Biochemist: The target is a protein from Pseudomonadota containing an ATP synthase alpha subunit C-terminal domain. Its sequence is: MRIALAQYRELAAFAAFASDLDDATRAQLEHGQRVTELMKQKQYSPLSIAEMAVSIFAANEGFLEDIDLNKVLDFEAALLSYMNNEHGDLLGSINETGDYNDDIESQFRSAIEKFKSTQTW

The starting design is a 63-residue minibinder: SDEDEEVLELGLEIFGPQFKSLENKFNDEKFEIAIRIFRRSGKPISLLFAAVMEKVLEEKRRR

Predicted structure:
């Protein structure tokens, strides 16, 4: 859903009545706030470009929504280890080229789905 | 359009400081990849994030 100016102006009333936002705008704002909070908490400096891409993709595409906040860092560390071990050629290619496209995104989605199906979190 | 520009300016006001704080964690290549991830997502808030981050990156490069 595209965020319209009227939807953002509802943020000015947020402190008074959080329930006054329309549902679609609230969902987008809550998703965005969670994504930015996760990015703020992450220590990205030691991560390669490909590792950072996996981390941001997982957060933005909802793969972390069912993971308790106190376990998110452990989950992402395990995910990155899995990706390096099982998809190292993919990550290496991203690090060398700096590309991000439909094919890479499809491979990320498939890999994360498999990782979650083989792990309990 | 005029509405899109107003939405971007509001997004910069609300989220710009958060993305600017990433300057110490992200080099330019990491900023560029993150922008692509958000832009490809298609979610309205993710598209706004991509636009906001692009402005933050432009400002970073001018310094």

Where does it sit?

Structural biologist: Its three helices cover a mostly helical site. The target offers nonpolar residues such as V35, M39, I49, M52, I56 and F57, polar ones such as T36, N60 and E61, and a loop carrying G98 and Y100. Every structure and effect on binding here is computed rather than measured.

Biochemist: What does I37F do to the starting design?

Structural biologist: The predicted effect is strongly negative. I37, in binder helix 2, rests against the target's A53, I56, F57 and Y100. With phenylalanine, the binder cannot be placed reliably. The ring is still hydrophobic, but is probably the wrong size or shape for that space.

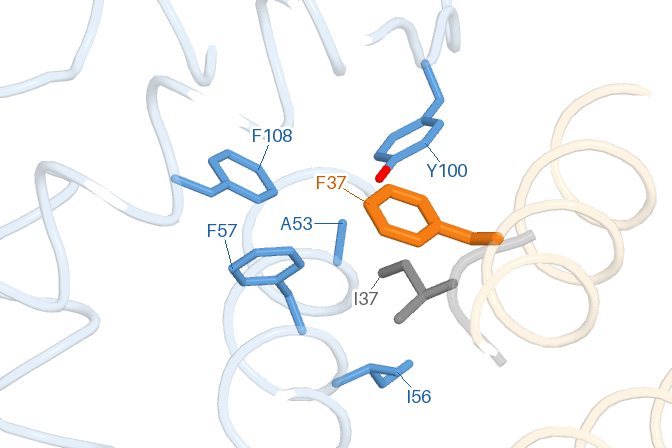
I37F beside target A53, I56, F57 and Y100, with the old side chain gray, the new one orange and target residues blue. Each close-up shows one of several predicted models, with close polar atoms joined by dashes; a bond that most other predictions lack is treated as absent in the text.

Biochemist: And a smaller residue there, I37T?

Structural biologist: This design is predicted to bind far more weakly, and has no dependable bound arrangement. Threonine keeps isoleucine's branching but is shorter and carries a hydroxyl, which likely suits this largely nonpolar patch poorly.

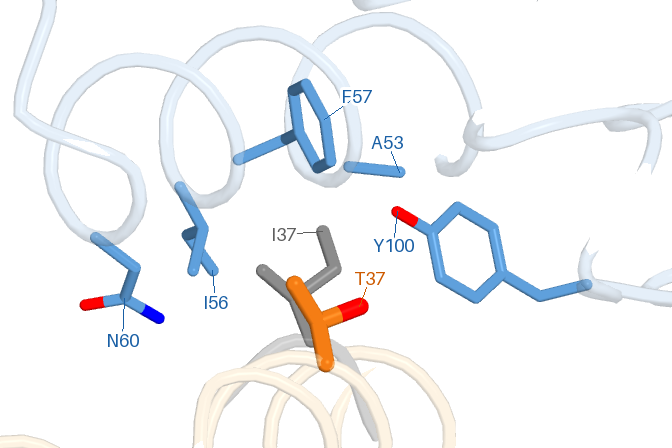
I37T among target A53, I56, F57, N60 and Y100.

Biochemist: How does F19L + I33N + P44E fare?

Structural biologist: It badly underperforms the start in silico. Originally, binder F19 touches target T36 and M39, binder I33 meets target I49, M52 and G98, and binder P44 meets target I3 and Q28. The new complex is too uncertain to read. Polar asparagine among nonpolar neighbours may be costly, but the substitutions cannot be separated.

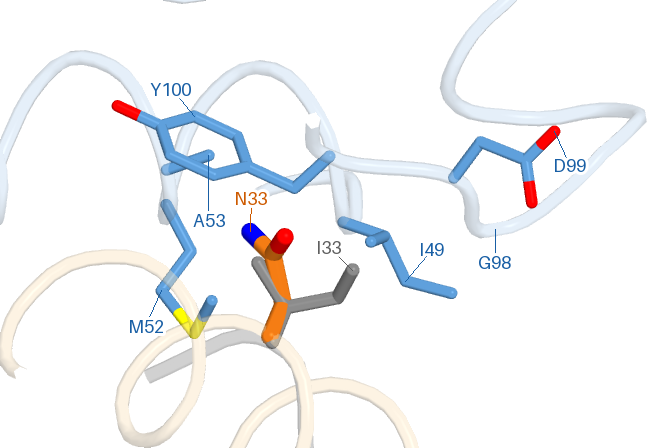
I33N, laid onto the earlier design's pose, near target I49, M52 and G98.

Biochemist: What about S46H, in helix 3?

Structural biologist: The modelled interaction gets much weaker. Serine hydrogen-bonds to target N60, and histidine bonds to both N60 and target H31. However, binder S41 loses its own bond to N60, while binder I33 and R36 lose their packing against target M52 and Y100, respectively. The larger side chain seems to gain local contacts by unsettling helix 2.

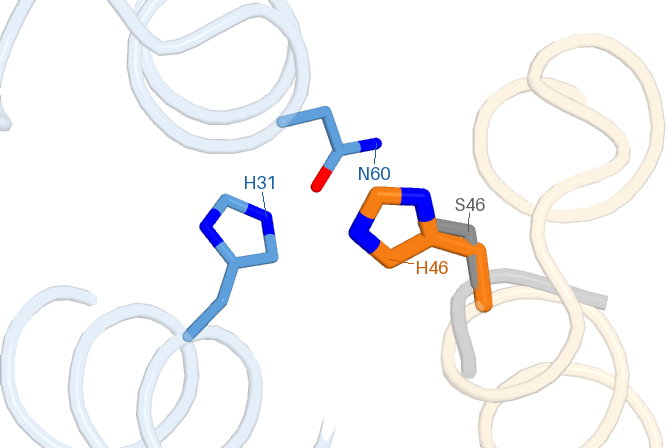
S46H with target H31 and N60.

Biochemist: What comes of K25F + I37L + I45V?

Structural biologist: The combination is predicted to be very harmful, leaving no trustworthy placement. Binder K25, in a loop, hydrogen-bonds to the backbone of target K40 and K42, which a phenylalanine side chain cannot do. Binder I45 lies against target Q28 and G32, and valine would shorten its reach. Leucine also reshapes binder position 37, so any of them could contribute.

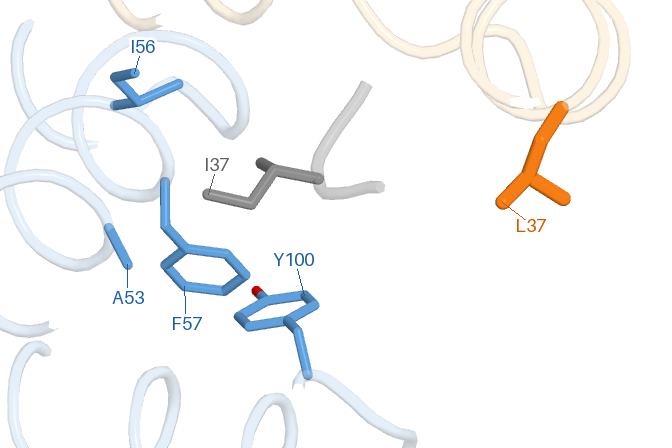
I37L, superimposed on the earlier design's pose, with target A53, I56, F57 and Y100.

Biochemist: And K30Q?

Structural biologist: It is predicted to be harmless but brings no gain, so the start remains the best design so far. This helix 2 lysine hydrogen-bonds to the backbone of target Y44 and L47 and touches target M52. Glutamine keeps the L47 and M52 contacts, suggesting that the charge and the Y44 bond are dispensable.

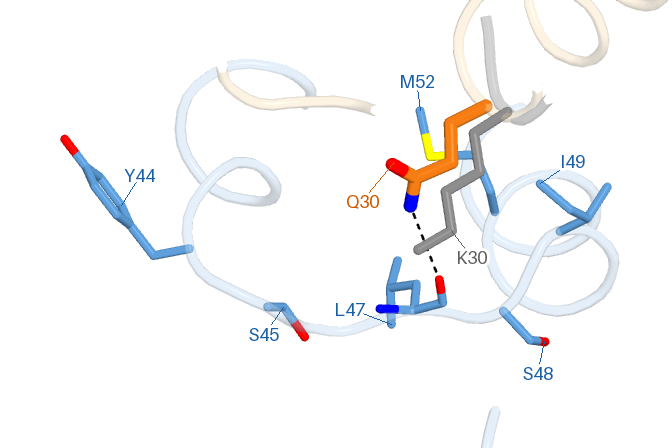
K30Q near target Y44, L47 and M52.

Biochemist: What happens with Q18S + I37E + K43R?

Structural biologist: Predicted binding is far weaker, with no reliable complex. In the start, binder Q18 hydrogen-bonds to target T36, while binder K43 touches target H31, bonds to the N60 backbone and forms a salt bridge with E61. Burying glutamate's charge at binder position 37 is a plausible cause, though it is not isolated.

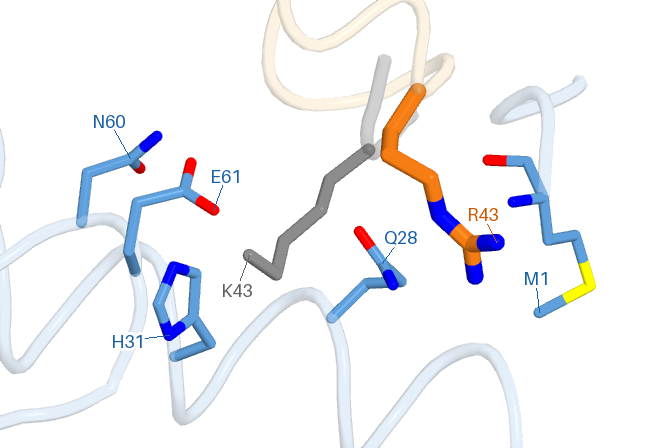
K43R, laid onto the earlier design's pose, beside target H31, N60 and E61.

Biochemist: What does D4A do, in helix 1?

Structural biologist: The predicted effect is positive, and this becomes the best design so far, so D4A carries forward. Neither aspartate nor alanine holds a steady target contact in this comparison, so contacts don't explain the gain. Alanine's preference for helices, or the removal of a charge from an acidic stretch, might help.

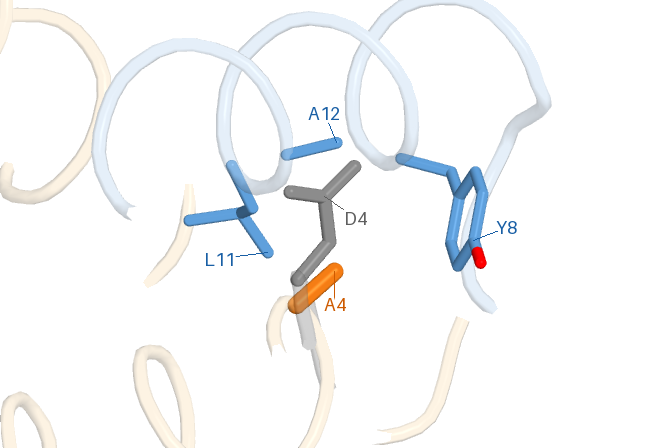
D4A near target Y8, L11 and A12, with the old binder laid onto the new pose.

Biochemist: On that background, how about F19M + E29I + F49Y?

Structural biologist: The modelled interaction gets weaker. At binder position 19, methionine only grazes target M39, where phenylalanine met both T36 and M39. Binder I29 keeps the contact with target I49 and adds G98. In helix 3, binder Y49 adds hydrogen bonds to target T36 and the G32 backbone. Lost packing, including binder F26 against target I56, may outweigh these additions.

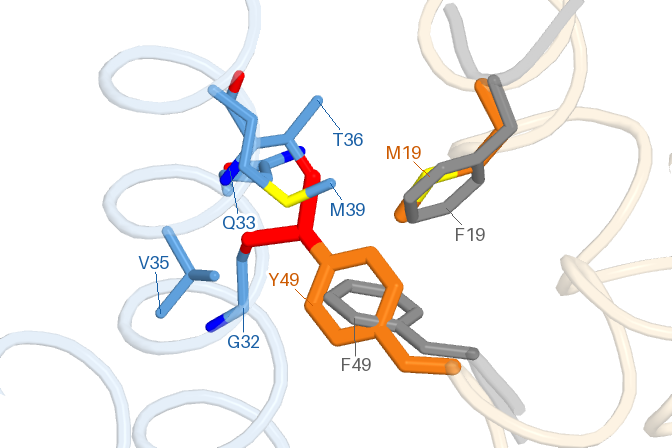
F49Y and F19M with target G32, V35, T36 and M39.

Biochemist: And F49L alone?

Structural biologist: It outperforms the best design so far in silico and is kept alongside D4A. Phenylalanine sat against target G32, V35 and T36, whereas leucine merely brushes G32 and T36. Binder F15 gains contact with target G32 and Q33, and binder Q18 with target K40, although binder K25 and F26 lose some contacts. Removing the ring may let helix 1 settle against the target.

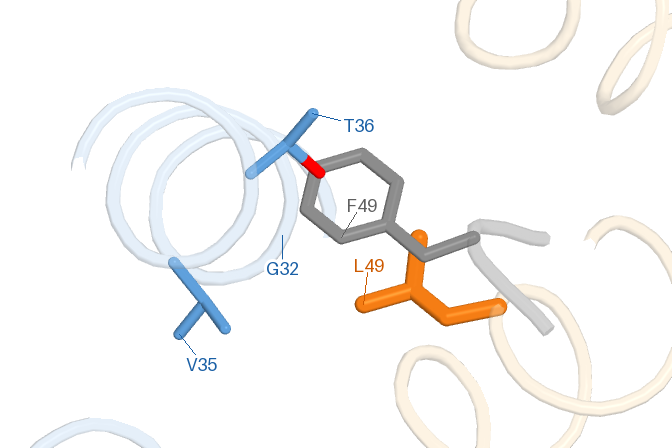
F49L facing target G32, V35 and T36.

Biochemist: What is the result of F38Q?

Structural biologist: It is predicted to be severely harmful. F38, in binder helix 2, nestles against target V35, M39, I56 and N60, and with glutamine no convincing complex emerges. A flexible polar amide probably cannot replace a broad ring on that mostly hydrophobic surface.

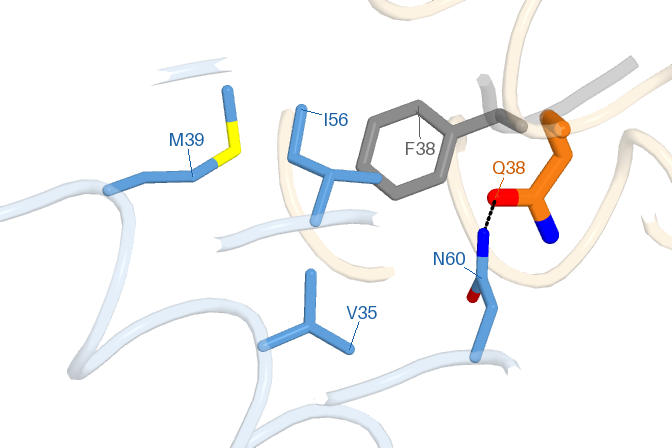
F38Q among target V35, M39, I56 and N60.

Biochemist: How does F19Q + I37V + L49H compare?

Structural biologist: It is predicted to bind much more weakly. Binder V37 keeps isoleucine's partners, and binder H49 skims the target much as leucine did. Binder Q19, however, loses target T36 and M39, and binder F26 also leaves M39. Uncovering that methionine is a likely cost, though valine may also fill its space less well.

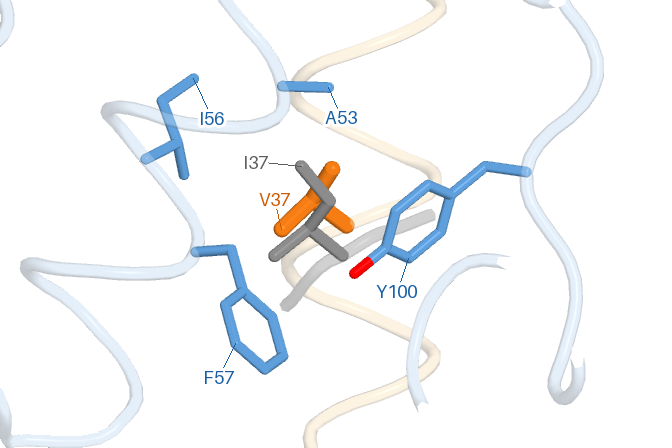
I37V with target A53, I56, F57 and Y100.

Biochemist: What about A34V + I37M + F38I?

Structural biologist: The predicted effect is negative and large, and the binder's placement becomes uncertain. Binder A34 lightly touches target M39 and I56, a helical turn from binder I37 and F38. All the replacements are hydrophobic, which suggests that this face of helix 2 needs a matching shape too.

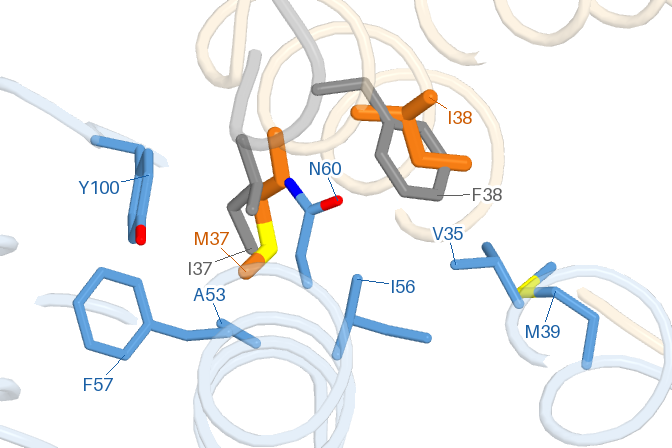
I37M and F38I near target V35, M39, I56, F57 and Y100.

Biochemist: And D2N?

Structural biologist: The modelled interaction is essentially unchanged, and the substitution is not kept. Neither residue at this end of helix 1 has a lasting target contact. The salt bridge from binder K43 to target E61 disappears without evident cost.

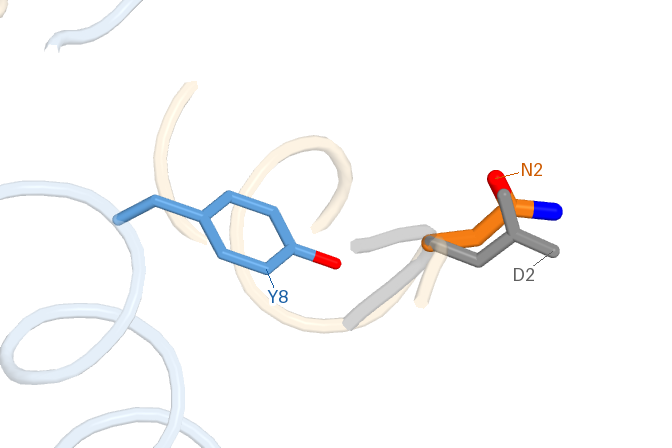
D2N and target Y8, with the old binder laid onto the new pose.

Biochemist: What does D2N + R36K + L49Q give?

Structural biologist: This design is predicted to bind more tightly, and all three substitutions join the best design so far. Binder N2 still has no steady partner. Like arginine, binder K36 bonds to the target's G98 backbone and rests on Y100, but it lacks the salt bridge to target D99. Binder Q49 replaces leucine's glancing contacts with hydrogen bonds to target T36 and the G32 backbone. Those may help, but tyrosine made them too in a design that underperformed, and no substitution here can take sole credit.

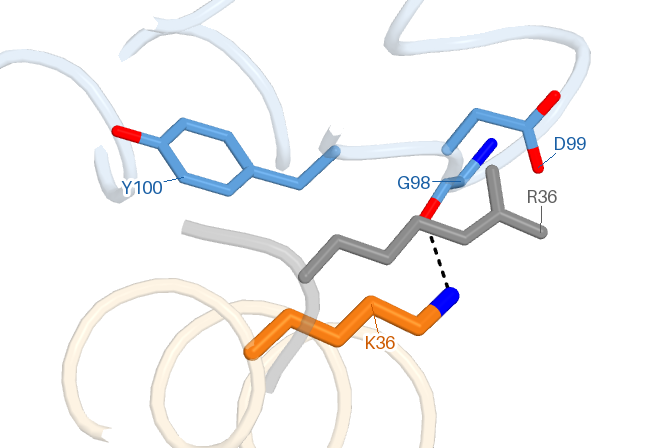
R36K beside target G98, D99 and Y100.

Biochemist: From there, what about S21T + I45F + L48I?

Structural biologist: The modelled interaction gets far weaker. Binder position 21 only grazes target K40 and Q43 either way. In helix 3, binder F45 keeps touching target Q28 and L29, but loses target F14 and its own backbone's hydrogen bond to Q28. Binder I48 loses leucine's contacts with target L11 and F14. Poorer seating of helix 3 is a reasonable inference.

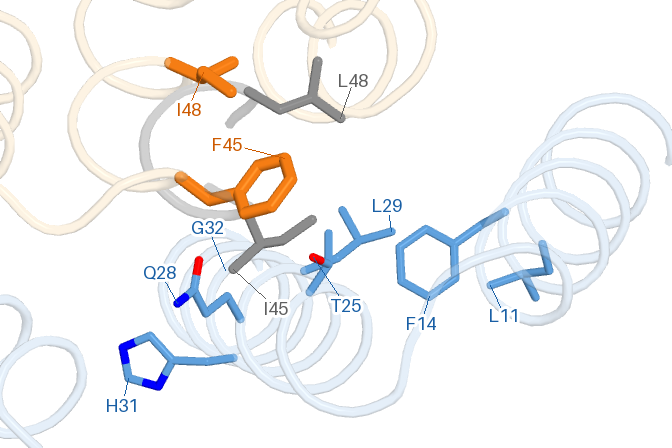
I45F and L48I with target L11, F14, Q28 and L29.

Biochemist: How does K36L + R39Y + K43R do?

Structural biologist: In silico it underperforms by a wide margin, with no dependable docking. Leucine cannot make binder K36's side-chain bond to target G98, and tyrosine cannot reproduce binder R39's salt bridge to target E10. K43R keeps the loop's charge but alters its geometry. Lost polar contacts could explain this, though individual effects are unresolved.

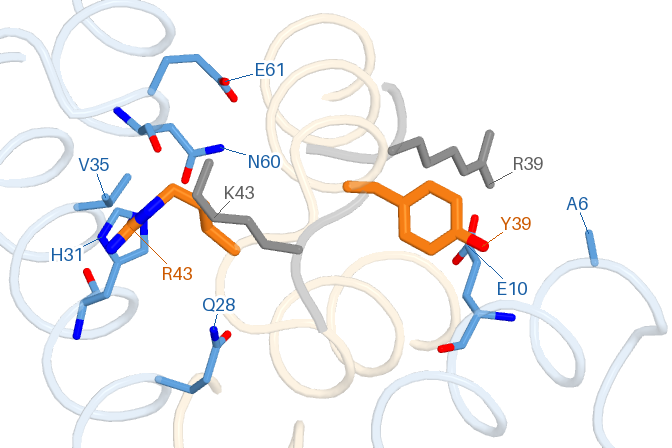
K43R and R39Y, superimposed on the earlier design's pose, near target E10, H31, N60 and E61.

Biochemist: And E5I + L22P + E29M?

Structural biologist: These are predicted to be very harmful together, and the new contacts cannot be read. Beforehand, binder E5 touches target I3, binder E29 touches target I49, and binder L22 lies against target M39, K40 and Q43. Proline lacks the backbone hydrogen that a helix uses and may distort helix 1, making it the main suspect, though an unproven one.

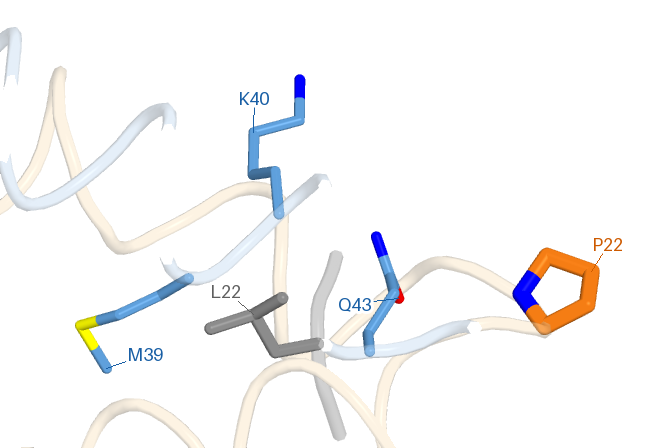
L22P, laid onto the earlier design's pose, with target M39, K40 and Q43.

Biochemist: Which design ranks highest overall?

Structural biologist: The one carrying D2N + D4A + R36K + F49Q relative to the start. It is predicted to bind far more tightly than the start, with a confidently modelled interface in which binder A4 now touches target Y8. Its sequence is: SNEAEEVLELGLEIFGPQFKSLENKFNDEKFEIAIKIFRRSGKPISLLQAAVMEKVLEEKRRR

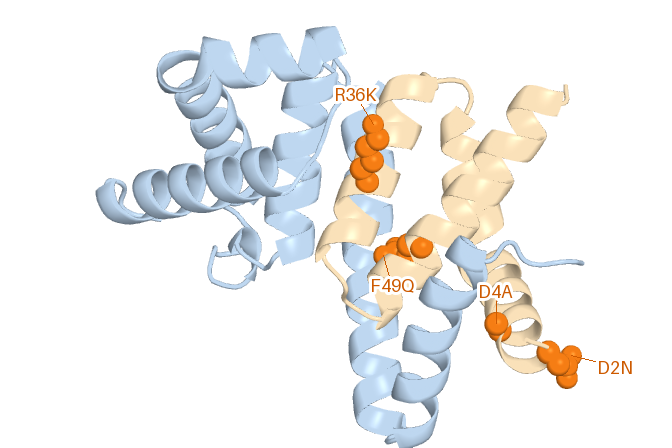
The whole final complex, with the target pale blue, the binder pale orange and side chains that differ from the start as orange spheres.

Biochemist: So what does this target want from a binder?

Structural biologist: The predictions favor a closely fitted hydrophobic centre on helix 2: isoleucine at 37 against target A53, I56, F57 and Y100, and phenylalanine at 38 against target V35, M39 and I56. Combined substitutions suggest, less directly, keeping binder F19 and L22 over target M39, binder I33 by target I49, and binder I45 and L48 by target F14.

Around that centre, they favor a small serine at binder position 46 for target N60, and alanine over aspartate at position 4. Binder position 49 does better with leucine than phenylalanine, and holds glutamine in the top design. Lysine or glutamine serves at 30, and basic residues at 36 and 39 appear worth retaining. They argue against changing the shape at 37, adding polarity at 37 or 38, adding bulk at 46 and, probably, putting proline at 22.